A binder at this site had to cover a helical patch of aliphatic and aromatic side chains while also accommodating the charged arginine beside it. The target was a DUF2835 family protein from Gammaproteobacteria, possibly a single domain of it, and the binder was a 115-residue nanobody. All structures and outcomes here were computed, and none was confirmed by experiment.

Target sequence: MSNPGPAVSSIDVRLSIPAQEYLRLYQSGVANVSAVAVDGRRVQFPSRALRPFVTHQGVVGMFRLYLDEDNRLVNLVRV

Starting nanobody: QVQLQESGGGLVQAGGSLRLSCAASGSITNILAMTWYRQAPGKQREWVATMLDFGGSDYASSVEGRFTLSRDNAKNTVYLQMNSLKPEDTAVYYCNLDTHTDDYWGQGTQVTVSS

Predicted starting complex, target first:
Amino acid sequence: MSNPGPAVSSIDVRLSIPAQEYLRLYQSGVANVSAVAVDGRRVQFPSRALRPFVTHQGVVGMFRLYLDEDNRLVNLVRV
Amino acid sequence: QVQLQESGGGLVQAGGSLRLSCAASGSITNILAMTWYRQAPGKQREWVATMLDFGGSDYASSVEGRFTLSRDNAKNTVYLQMNSLKPEDTAVYYCNLDTHTDDYWGQGTQVTVSS
């Protein structure tokens, strides 16, 4: 798997993953999270990208995904 | 860099108990989750139990009520207390420590339960 290239687009998603649901990622070994973006598109990105944002409330907030031209995740930030 | 060392495995009769330990060699910060997995010969690795750093834990239905996760922050050690062991619990048990940035695996420790 090659590293992503430079970011050429971004997509905003609202996430509301309770801590109990986040715990299931360890149970199933799921590598990716699927979400529906603000603009209605379905996006999929690596679950490990959420690590910096996990709290006792799970993962809650608005996030911006920066994508390369192959739609690979370059960066994920809270906005 | 954190390195994990599992211990406490061995041979035990059915109905017995073992306590597995998973010790980290460095300072542990940013702990998110501590998980045990197991793998028996010829089977896929299966999830056993996870404990989140800020509370909350869950167990596979096959071990719930018999296995208990705990941790000792002073010793940077996670424990799996295994009671009422059955032959089907025989496996190599692996510790995984997930942080906000990285995860770490131990080498595994063998548990063998004889009838």

Residues are numbered sequentially along each chain, without an antibody numbering scheme. At the start, the nanobody's Ala33, Tyr37, Trp47, Thr50 and Leu52 met the target's helical stretch around Leu23, Tyr26 and Gln27. Its CDR3 loop gathered around target Arg51, while Leu32 and Phe54 reached the target loop beginning at Val54. The starting design served as the first running best.

## Design 1

The modelled interface after mutating histidine 100 to tryptophan was plausibly less stable, and histidine stayed. This CDR3 residue had hydrogen bonded to the backbone of target Arg51 and rested against Arg51 and Val54. Tryptophan touched Arg51 and Pro52 but lacked the hydrogen bond, which its larger ring may have been unable to align.

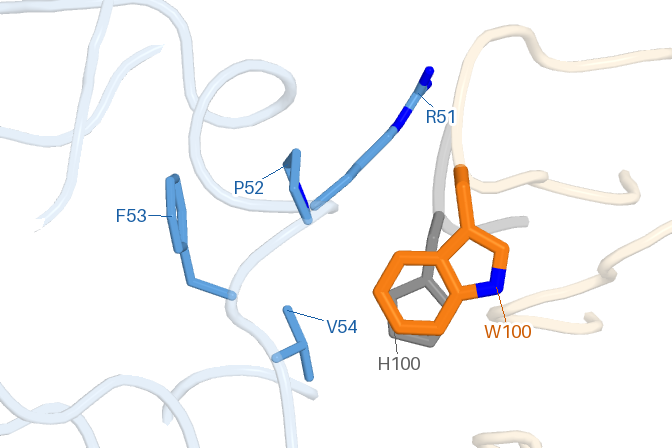
Histidine 100 to tryptophan, with the old side chain in gray, the new one in orange and target Arg51, Pro52, Phe53 and Val54 in blue. Throughout, dashed lines are the polar contacts of just the one model drawn; the text goes by what most predictions agree on, which may be fewer bonds.

## Design 2

On this prediction, leucine 52 to isoleucine in CDR2 would make binding weaker, so it was dropped. Both isomers lay against target Leu23, leaving the contacts uninformative. Branching nearer the backbone may have fitted less well.

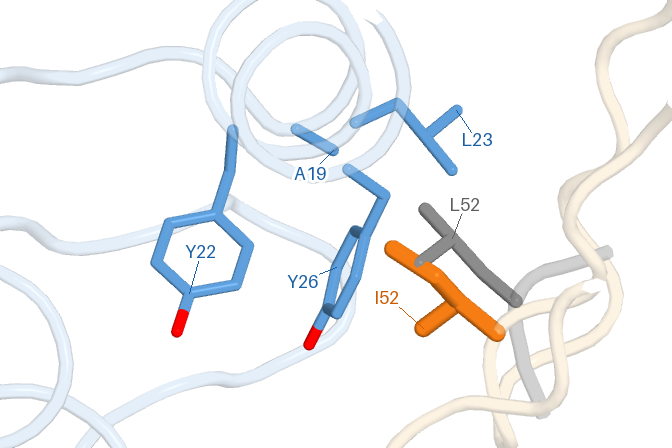
Leucine 52 to isoleucine beside target Tyr22, Leu23 and Tyr26.

## Design 3

As a result of leucine 52 to aspartate, predicted affinity was lost, and leucine remained. Aspartate still touched target Leu23, but a carboxylate against hydrocarbon probably gave up water for little return. The nanobody's Leu32 also lost contact with target Tyr22.

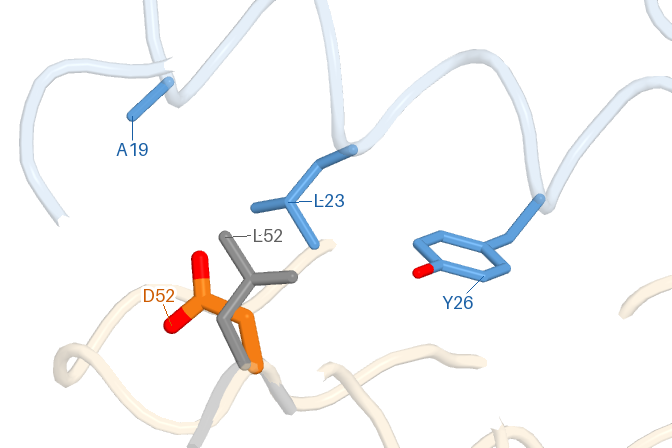
Leucine 52 to aspartate near target Ala19, Leu23 and Tyr26.

## Design 4

With leucine 52 mutated to tryptophan, the computed interface was plausibly less stable, and the mutation was discarded. The indole reached target Tyr26 as well as Leu23, and nanobody Trp47 picked up Leu23. However, nanobody Leu32, Phe54 and His100 parted from target Tyr22, Val54 and Arg51, respectively, suggesting that the rigid ring displaced its surroundings.

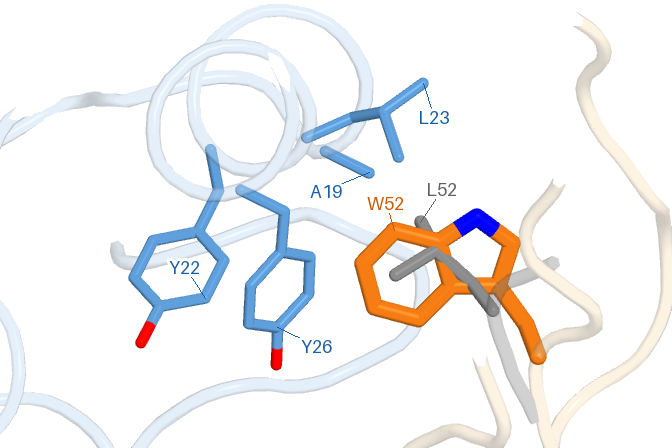
Leucine 52 to tryptophan beside target Tyr22, Leu23 and Tyr26.

## Design 5

Leucine 52 to methionine was predicted to make binding stronger, and this design became the running best. Where leucine had met only target Leu23, methionine also lay against Tyr22 and Tyr26, and nanobody Phe54 gained target Ala19. A flexible, unbranched, nonpolar chain could probably follow the helix surface without tryptophan's bulk or aspartate's charge.

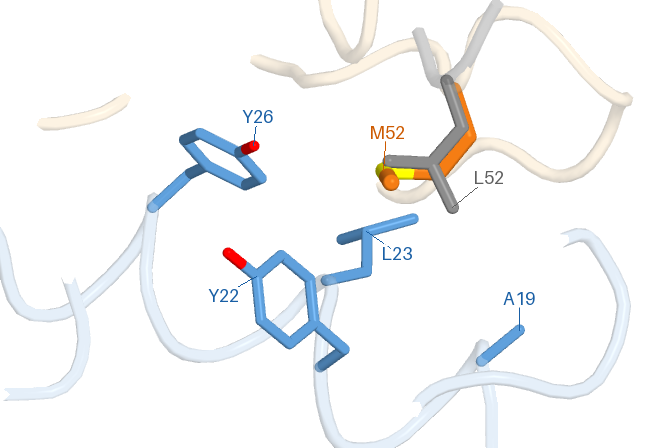
Leucine 52 to methionine with target Ala19, Tyr22, Leu23 and Tyr26.

## Design 6

As a result of aspartate 98 to lysine, expected affinity fell sharply, and aspartate was retained. This CDR3 residue had formed a salt bridge with target Arg51 while touching and hydrogen bonding to Tyr26. With lysine, no reliable binding arrangement emerged, plausibly because a positive charge now faced the arginine.

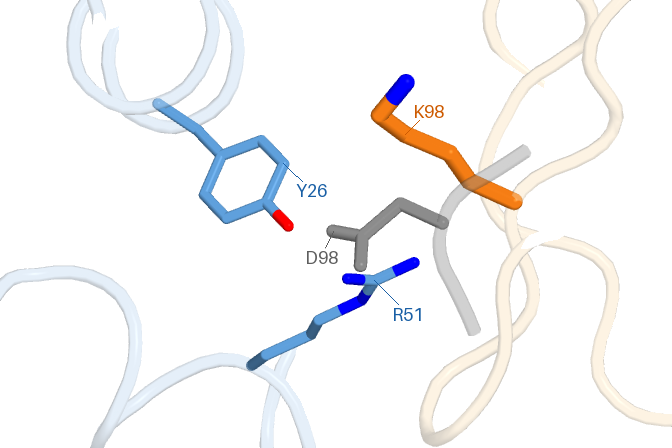
Aspartate 98 to lysine near target Tyr26 and Arg51.

## Design 7

The predicted interface after aspartate 98 to leucine was far less stable, and the running best stood. Again the complex could not be modelled with confidence. Leucine carried no repelling charge, so losing the carboxylate's bonds to target Tyr26 and Arg51 seemed damaging in itself.

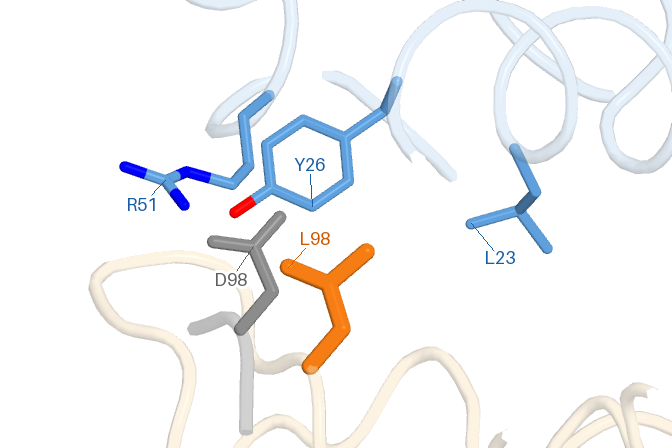
Aspartate 98 to leucine near target Leu23, Tyr26 and Arg51.

## Design 8

On this prediction, phenylalanine 54 to tyrosine would weaken binding, and it was not kept. The CDR2 phenylalanine had touched target Ala19, Val54, Thr55 and His56, whereas tyrosine held only Thr55 and His56. Nanobody Thr101 also lost its backbone hydrogen bond to target Arg51. Accommodating the added hydroxyl may have shifted the ring away from its nonpolar partners.

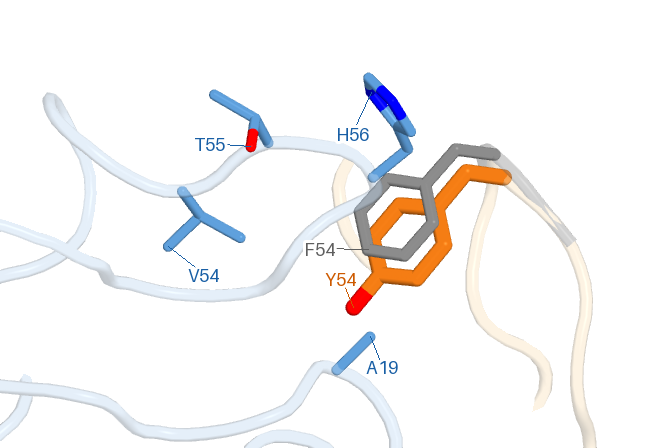
Phenylalanine 54 to tyrosine with target Ala19, Val54, Thr55 and His56.

## Design 9

Aspartate 98 to glutamate cost predicted affinity, so aspartate stayed. Glutamate preserved the bonds to target Tyr26 and Arg51 and added packing against the arginine, while nanobody Trp47 gained contact with Tyr26. But the framework's Tyr37 lost its hydrogen bond to the backbone of target Tyr26. The charge seemed suitable, with the extra methylene perhaps upsetting the spacing.

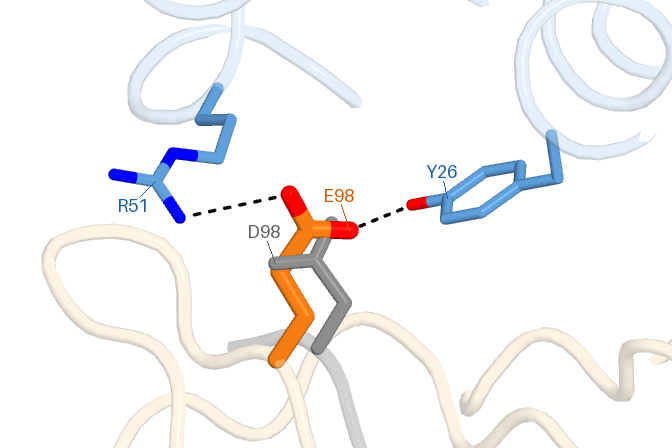
Aspartate 98 to glutamate beside target Tyr26 and Arg51.

## Design 10

After aspartate 102 to leucine, the modelled interface was plausibly as stable as before, and the running best was unchanged. Either side chain only grazed target Arg51, so this CDR3 charge apparently contributed little.

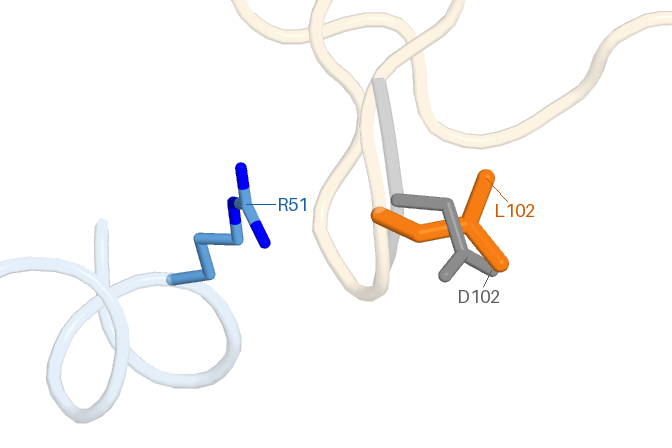
Aspartate 102 to leucine near target Arg51.

## Design 11

On this prediction, threonine 101 to lysine would make binding about the same, and threonine was left in place. Both residues hydrogen bonded to target Arg51 through their own backbone, which probably explained why even a positive side chain was tolerated at this CDR3 position.

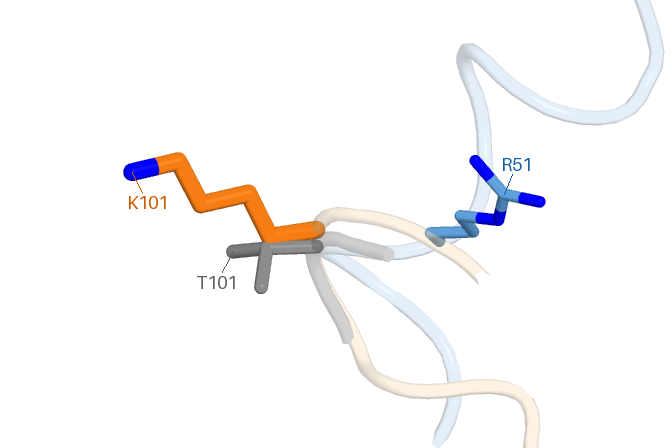
Threonine 101 to lysine next to target Arg51.

## Design 12

As a result of glycine 56 to leucine, predicted affinity was gained, and the mutation joined Met52 in the running best. The CDR2 glycine had scarcely reached target Leu23, but leucine settled against Ala19, Gln20 and Leu23, probably covering exposed nonpolar surface. Nanobody Asp58 gained a hydrogen bond to target Gln20, although nanobody Phe54 lost touch with target Val54.

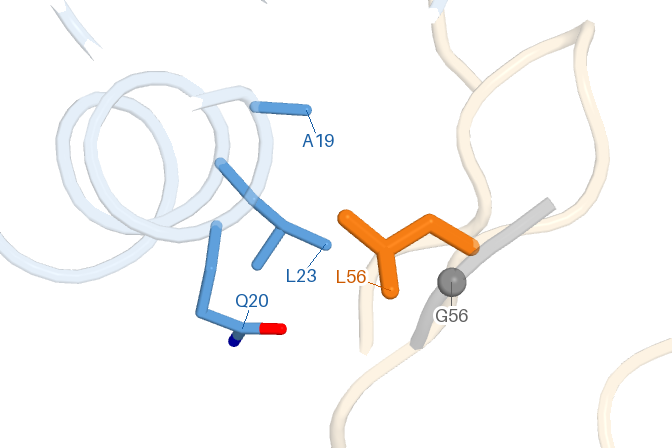
Glycine 56 to leucine with target Ala19, Gln20 and Leu23.

## Design 13

The computed interface after serine 57 to threonine was about as stable as before, and serine remained. Both CDR2 residues merely brushed target Leu23, so the added methyl group seemingly found little to cover.

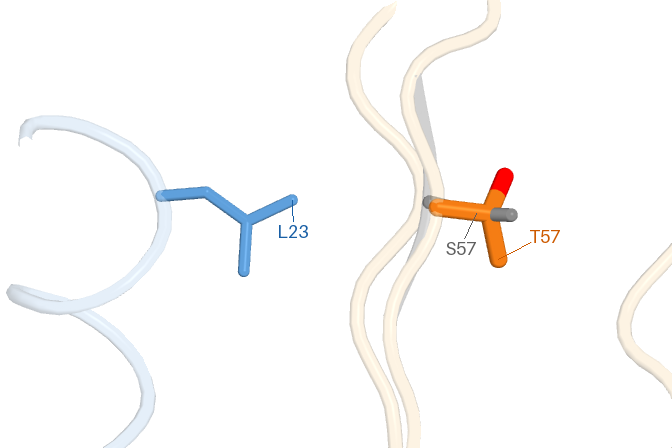
Serine 57 to threonine near target Leu23.

## Design 14

Leucine 32 to valine in CDR1 was expected to strengthen binding, and it was carried into the running best. Valine kept target Arg51 and Val54 but gave up Tyr22. In CDR3, the backbones of Thr99 and His100 gained hydrogen bonds to target Arg51. Nanobody His100 lost its earlier bond to that arginine's backbone and moved from target Val54 to Pro52, while nanobody Leu56 left target Gln20. The smaller side chain may have let CDR3 settle more closely around the arginine.

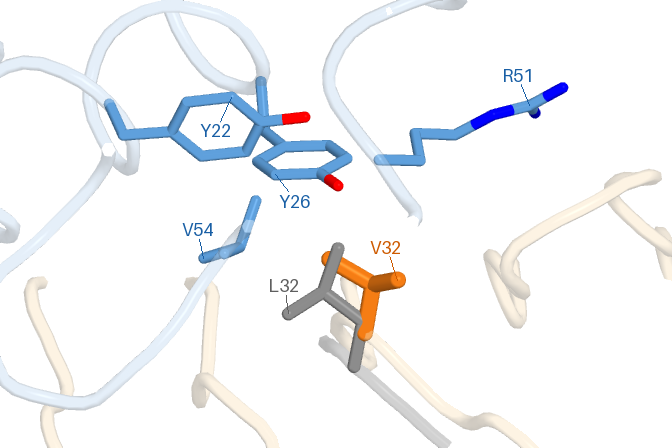
Leucine 32 to valine with target Tyr22, Tyr26, Arg51 and Val54.

## Design 15

As a result of threonine 50 to methionine, much predicted affinity was lost, and the mutation was rejected. The CDR2 threonine had nestled against target Leu23 and Tyr26, whereas methionine yielded no dependable model of the complex. There was probably too little room for the longer chain.

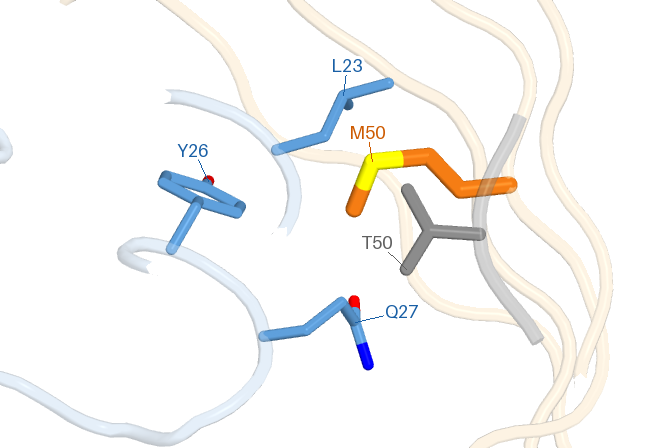
Threonine 50 to methionine near target Leu23, Tyr26 and Gln27.

## Design 16

With aspartate 102 mutated to serine, the predicted interface was plausibly as stable as before, and aspartate stayed. Serine, like aspartate and leucine, hardly met target Arg51, consistent with a peripheral position.

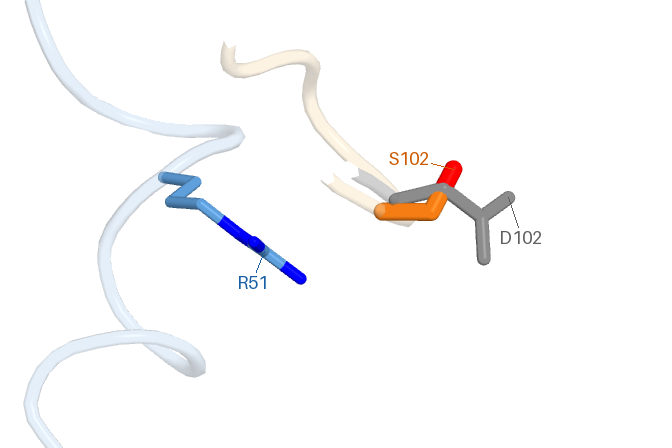
Aspartate 102 to serine near target Arg51.

## Design 17

On this prediction, leucine 56 to glutamate would make binding weaker, so leucine was kept. Leucine had rested on target Ala19 and Leu23, while glutamate only skimmed those residues and Gln20. Together with glycine, this suggested that the position needed nonpolar bulk.

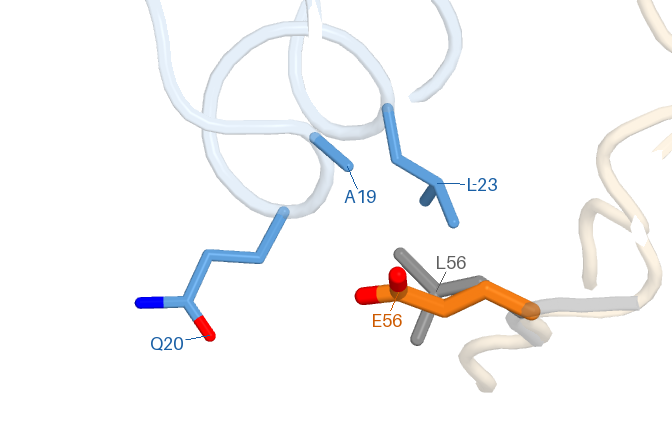
Leucine 56 to glutamate with target Ala19, Gln20 and Leu23.

## The final design

The best design overall was design 14, which combined leucine 52 to methionine, glycine 56 to leucine and leucine 32 to valine. Its interface was modelled with confidence, and its predicted binding was far better than that of the starting nanobody.

Final nanobody: QVQLQESGGGLVQAGGSLRLSCAASGSITNIVAMTWYRQAPGKQREWVATMMDFGLSDYASSVEGRFTLSRDNAKNTVYLQMNSLKPEDTAVYYCNLDTHTDDYWGQGTQVTVSS

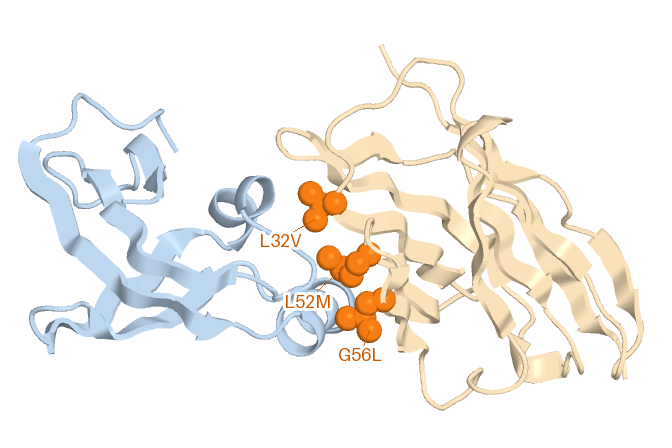
The whole final complex, with the target in pale blue, the nanobody in pale orange and the side chains that differ from the start as orange spheres.

## What the predictions favored

Against the target helix bearing Ala19, Tyr22, Leu23 and Tyr26, the predictions favored nonpolar side chains of well-matched shape: flexible methionine at nanobody position 52 and leucine at 56, alongside compact threonine at 50. Acids at 52 or 56, isoleucine or tryptophan at 52, and methionine at 50 were disfavored. Nanobody position 54, facing target Thr55 and His56, did better with phenylalanine than tyrosine.

Around target Arg51, the predictions favored a short carboxylate at nanobody position 98 that also bonded to target Tyr26. Glutamate was a poorer substitute, and lysine and leucine were far poorer. Valine at nanobody position 32 and histidine rather than tryptophan at 100 suited a CDR3 that held the arginine through backbone hydrogen bonds. The mutations tried at nanobody positions 57, 101 and 102 made little difference, so the side chains to preserve were those covering the helix and its neighboring loop, and above all the aspartate linking target Tyr26 to Arg51.